# Nanobody substitutions against a Maribacter DUF4251 protein

An aspartate in a loop marks this site on a DUF4251 domain-containing protein from Maribacter sp. Four residues of the starting nanobody (VHH), the binder, gather around it, while the binder's CDR3 runs along a target strand.

Target sequence, possibly one domain of the protein: MLFKKTLLVYLLMGFVTIGNAQSKAERKKEKAEKALAAYNEFKSLVDSGSYIFKADWVTTAKGRSINIQSGNYHLKVEDGKAEGSLPYFGVSQSAGYGQAAGIAFNADTRDYKVKYNDKKRRATINMNIDAKDEKLQIIMNASAGGSSISVSSSRRNSIRYNGMITKL

Starting binder: QVQLQESGGGLVQAGGSLRLSCAASGSSARLKRSGWYRQAPGKQRELLASINLDGDTNYADSVKDRFTISRDNAKNTVYLQINSLKPEDTAVYYCNSLIRTSENEAELYWGQGTQVTVSS

All structures and outcomes here are computed rather than measured. Numbering is sequential along each chain, without an antibody scheme. Every substitution is in the binder, and each trial is compared with the reference, the best design so far.

## 1. Position 105

In the p.Glu105Asp variant, the predicted interaction with the target is preserved. This CDR3 glutamate packs against target Lys113 and Lys115 and forms a salt bridge with Lys113. The shorter aspartate gives up the packing and bridges to Lys115, suggesting that either lysine can partner an acid here. The reference keeps glutamate.

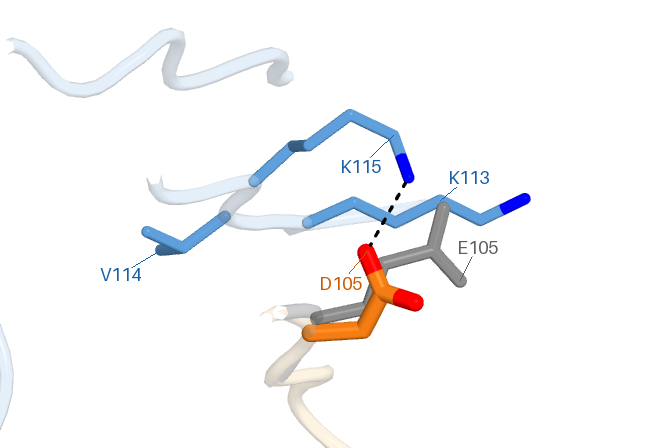
Close-up of p.Glu105Asp by target Lys113 and Lys115, with the old side chain gray, the new one orange and target residues blue. The close-ups each come from a single predicted structure, whose polar contacts are dashed; the description keeps to bonds found in a majority of the models.

## 2. Position 33

With p.Arg33Lys in CDR1, modelled binding is probably indistinguishable from the reference. Lysine keeps arginine's salt bridge to target Asp79 and its packing on target Ser48, trading packing on Asp79 for a hydrogen bond to target Ser50. Either long, basic side chain appears to suit the acidic loop. Arginine stays.

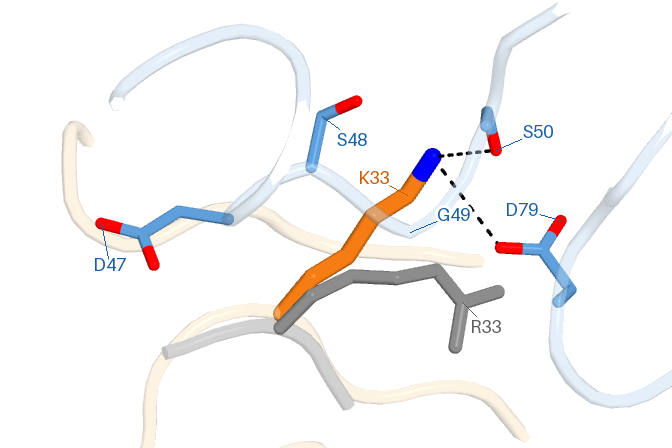
Close-up of p.Arg33Lys with target Ser48, Ser50 and Asp79.

## 3. Position 107

The p.Glu107Arg substitution in CDR3 increases predicted affinity. Both side chains pack against target Lys113, but arginine brings like charges together, and binder Glu105 loses its salt bridge to that lysine. Binder Leu108 gains packing on target Gly80, which may help, though the contacts do not clearly explain the gain. This variant becomes the reference.

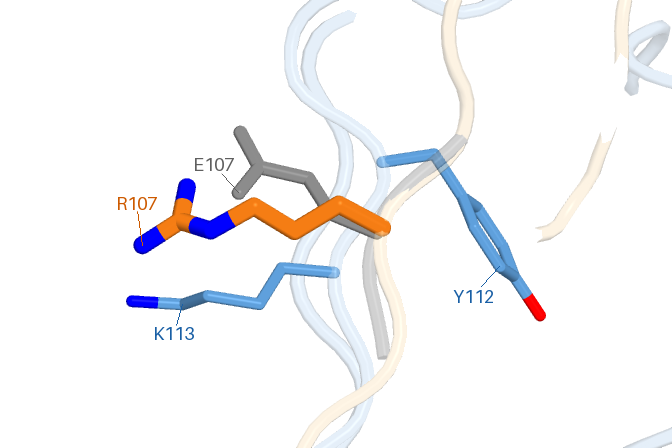
Close-up of p.Glu107Arg with target Tyr112 and Lys113.

## 4. Position 32

In the p.Lys32Leu variant, the computed interaction is strengthened. The CDR1 lysine both packs on target Asp47, in a helix, and forms a salt bridge with it. Leucine keeps only the packing. One possible reason is that a salt bridge barely repays the cost of stripping water from lysine, a cost leucine avoids. Leu32 is carried forward.

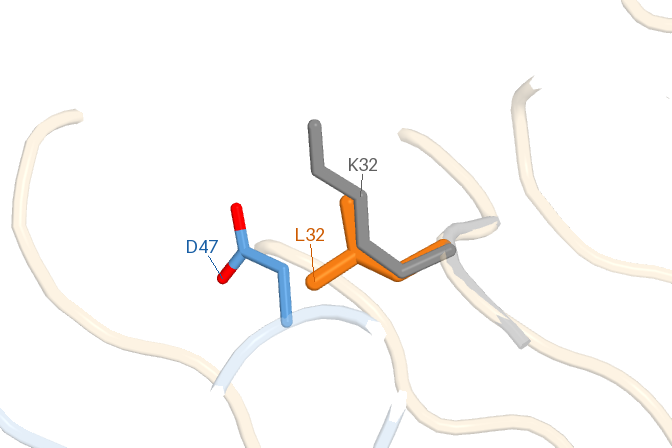
Close-up of p.Lys32Leu with target Asp47.

## 5. Position 107

With p.Arg107Asn, predicted binding is probably looser than in the reference. Asparagine still packs against target Lys113 and removes the like-charge pairing, yet that brings no benefit. Charge alone therefore seems a poor guide here, and arginine's long side chain may lie better alongside the lysine. Arg107 stays.

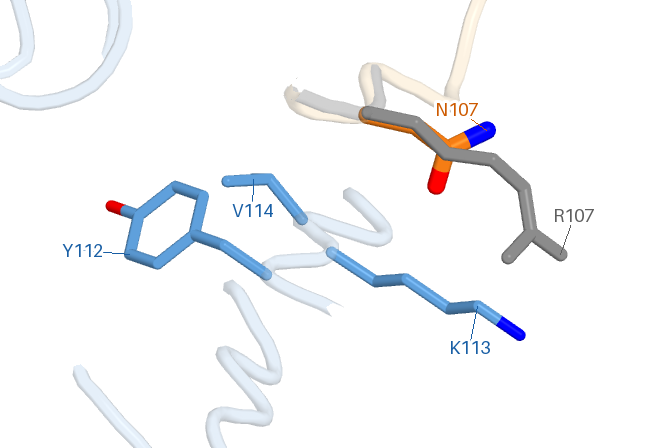
Close-up of p.Arg107Asn with target Tyr112, Lys113 and Val114.

## 6. Position 108

The p.Leu108Thr substitution in CDR3 leaves predicted affinity essentially unaltered. Threonine keeps the backbone hydrogen bond and packing with target Tyr112 but no longer reaches target Gly80. Nearby changes may offset one another: binder Glu105 regains its bridge to target Lys113, while binder Leu98 loses packing on target Asp47. Leucine is retained.

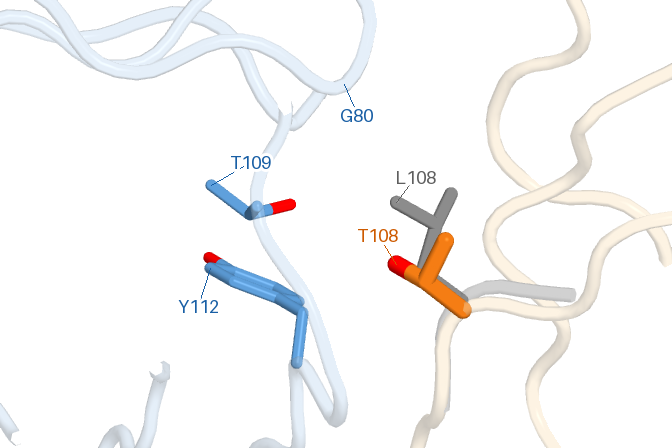
Close-up of p.Leu108Thr with target Gly80, Thr109 and Tyr112.

## 7. Position 33

In the p.Arg33Gln variant, the modelled interaction is preserved. Glutamine packs on target Ser48 but loses both the salt bridge and the packing with target Asp79. In this background the charge appears dispensable, perhaps because a fairly long polar side chain still fills the space. The reference is unchanged.

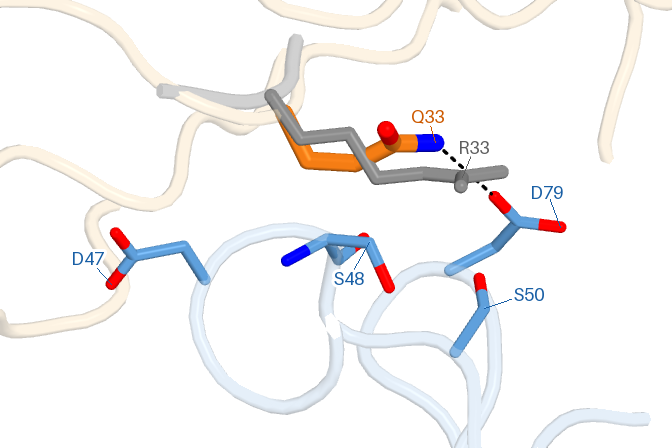
Close-up of p.Arg33Gln with target Ser48 and Asp79.

## 8. Position 104

With p.Asn104Tyr in CDR3, predicted binding is probably tighter than in the reference. The backbone hydrogen bond to target Tyr116 persists, but asparagine's packing on that residue is lost. Around target Asp79, binder Ser50 gains a hydrogen bond and binder Tyr37 loses packing. These shifts offer no clear reason for the improvement. Tyr104 enters the reference.

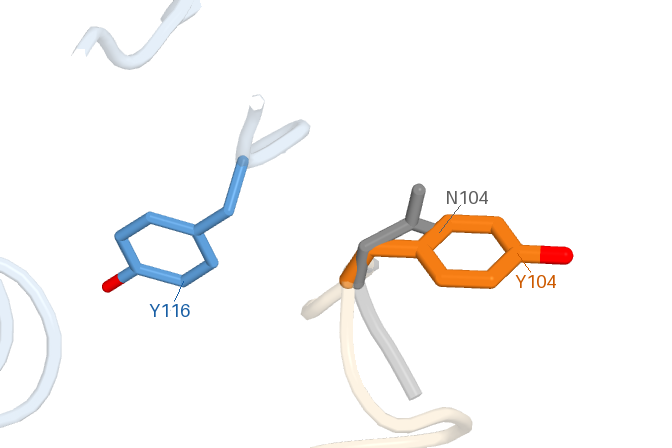
Close-up of p.Asn104Tyr with target Tyr116.

## 9. Positions 33, 58, 104 and 106

Together, p.Arg33Lys, p.Asn58Asp, p.Tyr104Thr and p.Ala106Val increase predicted affinity. Binder Lys33 keeps the salt bridge to target Asp79 without arginine's packing on target Ser48 and Gly49. Position 58, in CDR2, makes no steady contact before or after.

In CDR3, Thr104 and Val106 keep the backbone hydrogen bonds to target Tyr116 and Val114 respectively, and Thr104 adds packing on Tyr116. Both are beta-branched residues, which favor an extended backbone and may steady the strand pairing. No single substitution can be credited, and all four are carried forward.

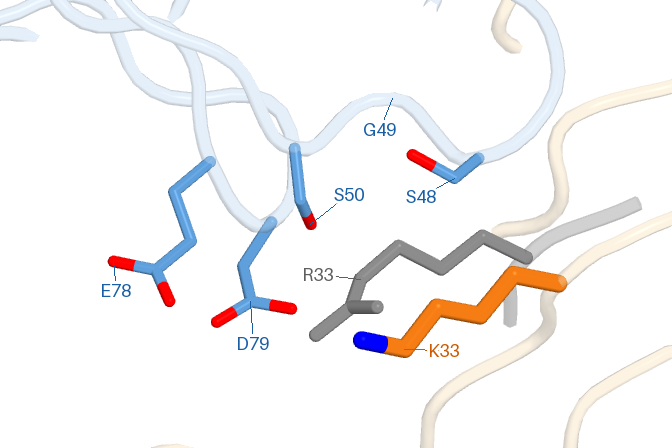
Close-up of p.Arg33Lys with target Ser48, Gly49 and Asp79.

## 10. Position 33

In the p.Lys33Ala variant, the predicted interaction is weakened. The salt bridge to target Asp79 disappears, and alanine only grazes target Ser48. Since uncharged glutamine was tolerated earlier, the loss may reflect missing length and polarity as much as missing charge. Lys33 stays.

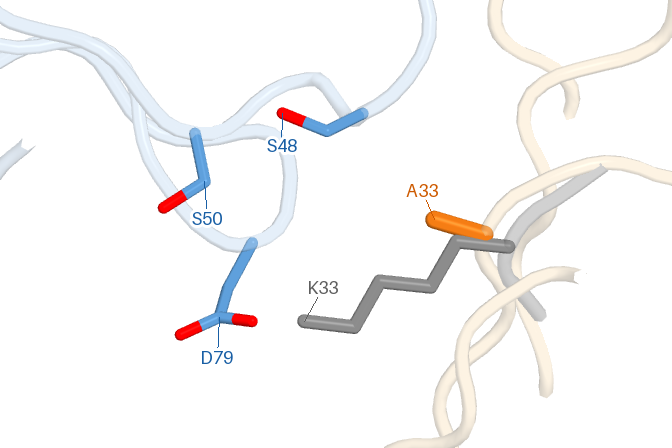
Close-up of p.Lys33Ala with target Ser48, Ser50 and Asp79.

## 11. Positions 32, 33, 100 and 107

With p.Leu32Pro, p.Lys33Phe, p.Arg100Gly and p.Arg107Met, binding is predicted to be far looser than in the reference. The variant cannot be placed reliably on the target, so its contacts are unknown. It replaces Leu32 and the CDR3 residue Arg100, which both engage target Asp47, along with the partners of target Asp79 and Lys113. Losing two salt bridges while proline constrains CDR1 could be too much, but the effects cannot be separated. None is kept.

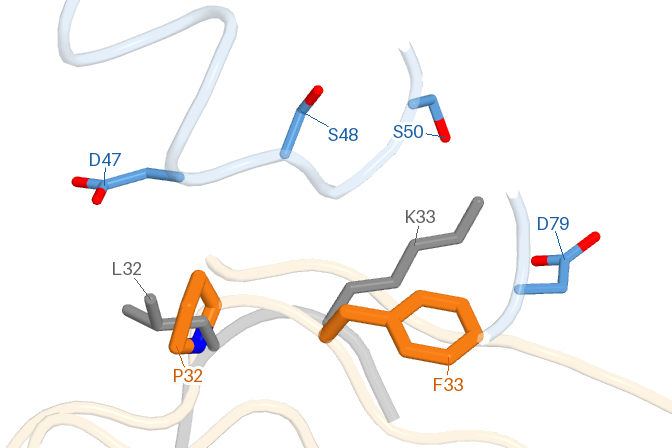
Close-up of p.Lys33Phe and p.Leu32Pro, laid onto the reference's pose, with target Asp47, Ser48 and Asp79.

## 12. Position 103

The p.Glu103Ser substitution makes no appreciable difference to predicted affinity. Neither side chain at this CDR3 position holds a steady contact with the target, which probably explains why size and charge matter little. Glutamate remains.

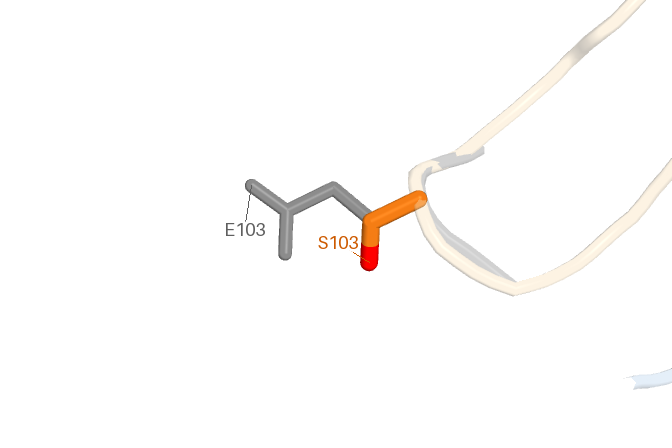
Close-up of p.Glu103Ser, with no target residue near enough to draw.

## 13. Positions 30, 99, 101 and 107

In the variant combining p.Arg30Gly, p.Ile99Val, p.Thr101Leu and p.Arg107Glu, the computed interaction is preserved. The first three positions, one in CDR1 and two in CDR3, lack steady target contacts throughout. Glu107 packs on target Lys113 as arginine does, while binder Glu105 trades packing on that lysine for a salt bridge to target Lys115.

Reversing the substitution from trial 3 thus carries no evident cost here. Arginine's advantage may depend on the background, or the other changes may compensate. The reference stands.

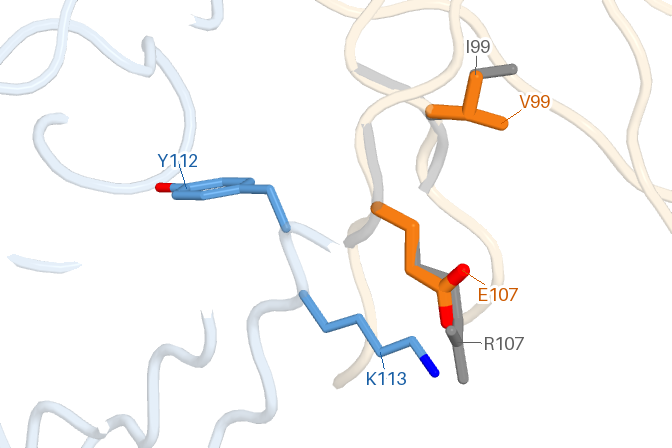
Close-up of p.Arg107Glu and p.Ile99Val with target Tyr112 and Lys113.

## 14. Positions 98, 104, 106 and 107

With p.Leu98Phe, p.Thr104Trp, p.Val106Phe and p.Arg107Met, all in CDR3, modelled binding is probably looser than in the reference. Phe98 extends its packing from target Tyr112 to Gly49 and Asp79, Trp104 adds target Lys115, and Phe106 presses on target Val46, Asp47, Val114 and Tyr116. Met107 still packs on target Lys113, and the backbone bonds survive.

However, binder Leu32 loses its contact with target Asp47. The added aromatic bulk may crowd the site, though no one substitution can be blamed. The set is dropped.

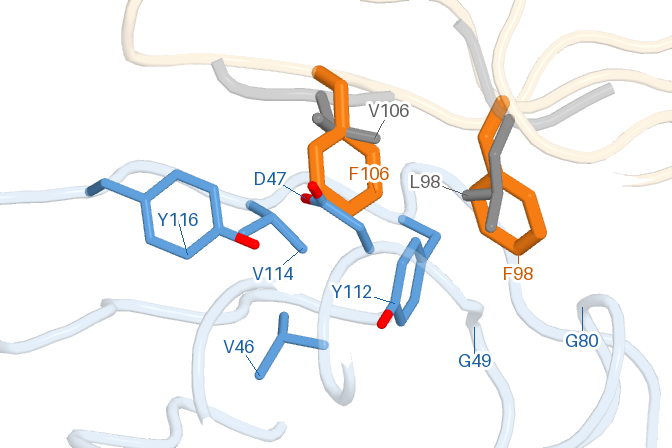
Close-up of p.Val106Phe and p.Leu98Phe with target Val46, Asp47, Gly49, Tyr112 and Tyr116.

## 15. Positions 96, 98, 100 and 108

Combined in CDR3, p.Asn96Tyr, p.Leu98Phe, p.Arg100His and p.Leu108Val decrease predicted affinity. Tyr96 packs on and hydrogen bonds to target Asp79, which asparagine only brushes. Phe98 adds packing on target Gly49 and Gly80, while Val108 keeps its hold on target Tyr112 but loses Gly80. His100 replaces the salt bridge to target Asp47 with a hydrogen bond and packing.

The lost charge pair or the larger rings could be responsible. Phe98 appears in both this trial and the previous one, but is never tested alone. The reference is unchanged.

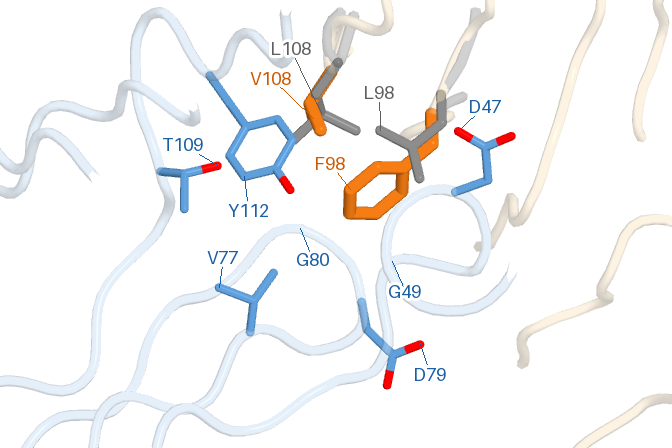
Close-up of p.Leu98Phe and p.Leu108Val with target Gly49, Gly80 and Tyr112.

## 16. Positions 32, 106, 107 and 108

In the variant carrying p.Leu32His, p.Val106Gly, p.Arg107Ser and p.Leu108Lys, the predicted interaction is greatly weakened. His32 has no steady contact with target Asp47, and Ser107 scarcely reaches target Tyr112 and Lys113. Gly106 keeps its backbone bond to target Val114, though glycine may loosen the strand.

Lys108 stays paired with target Tyr112 and adds hydrogen bonds to the backbone of target Gly49 and Asp79. Meanwhile, binder Tyr37 shifts its hydrogen bond from target Asp79 to Gly80, and binder Leu98 and Glu105 lose their packing. The new polar contacts apparently fail to offset these scattered losses. None of the substitutions is kept.

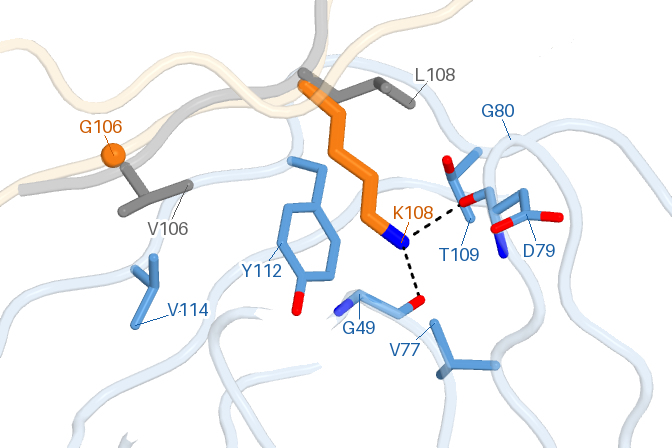
Close-up of p.Leu108Lys and p.Val106Gly with target Gly49, Asp79, Tyr112 and Val114.

## The best design and what the target favors

The best design comes from trial 9. It differs from the start by p.Lys32Leu, p.Arg33Lys, p.Asn58Asp, p.Asn104Thr, p.Ala106Val and p.Glu107Arg, and is predicted to bind far better, with a confidently modelled interface.

Final binder: QVQLQESGGGLVQAGGSLRLSCAASGSSARLLKSGWYRQAPGKQRELLASINLDGDTDYADSVKDRFTISRDNAKNTVYLQINSLKPEDTAVYYCNSLIRTSETEVRLYWGQGTQVTVSS

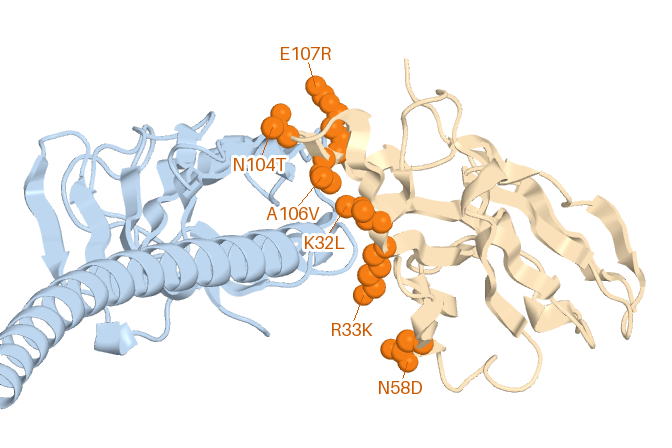
The whole final complex, with the target pale blue, the binder pale orange and side chains that differ from the start as orange spheres.

The predictions favor an extended CDR3 whose positions 104, 106 and 108 pair backbone to backbone with target Tyr116, Val114 and Tyr112. The best design uses threonine, valine and leucine there, with Leu98 also packing on Tyr112. Binder position 105 accepts either acid beside the target lysines. Position 107 appears to favor a long side chain against target Lys113, with arginine the best supported despite its charge.

At target Asp47, the favored arrangement is nonpolar packing from binder Leu32 and a salt bridge from binder Arg100. Near target Asp79, binder position 33 does best with a long basic or polar side chain. The binder's framework contributes too: Tyr37 and Leu47 meet Asp79, and Arg45 bridges to target Asp108. Binder position 103, and probably 30, 99 and 101, leave room for variation.

The predictions argue against alanine at binder position 33, short polar residues at 107, several new aromatic rings in CDR3, and replacing many contact residues in CDR1 and CDR3 at once. Extra contacts alone do not ensure tighter predicted binding at this site.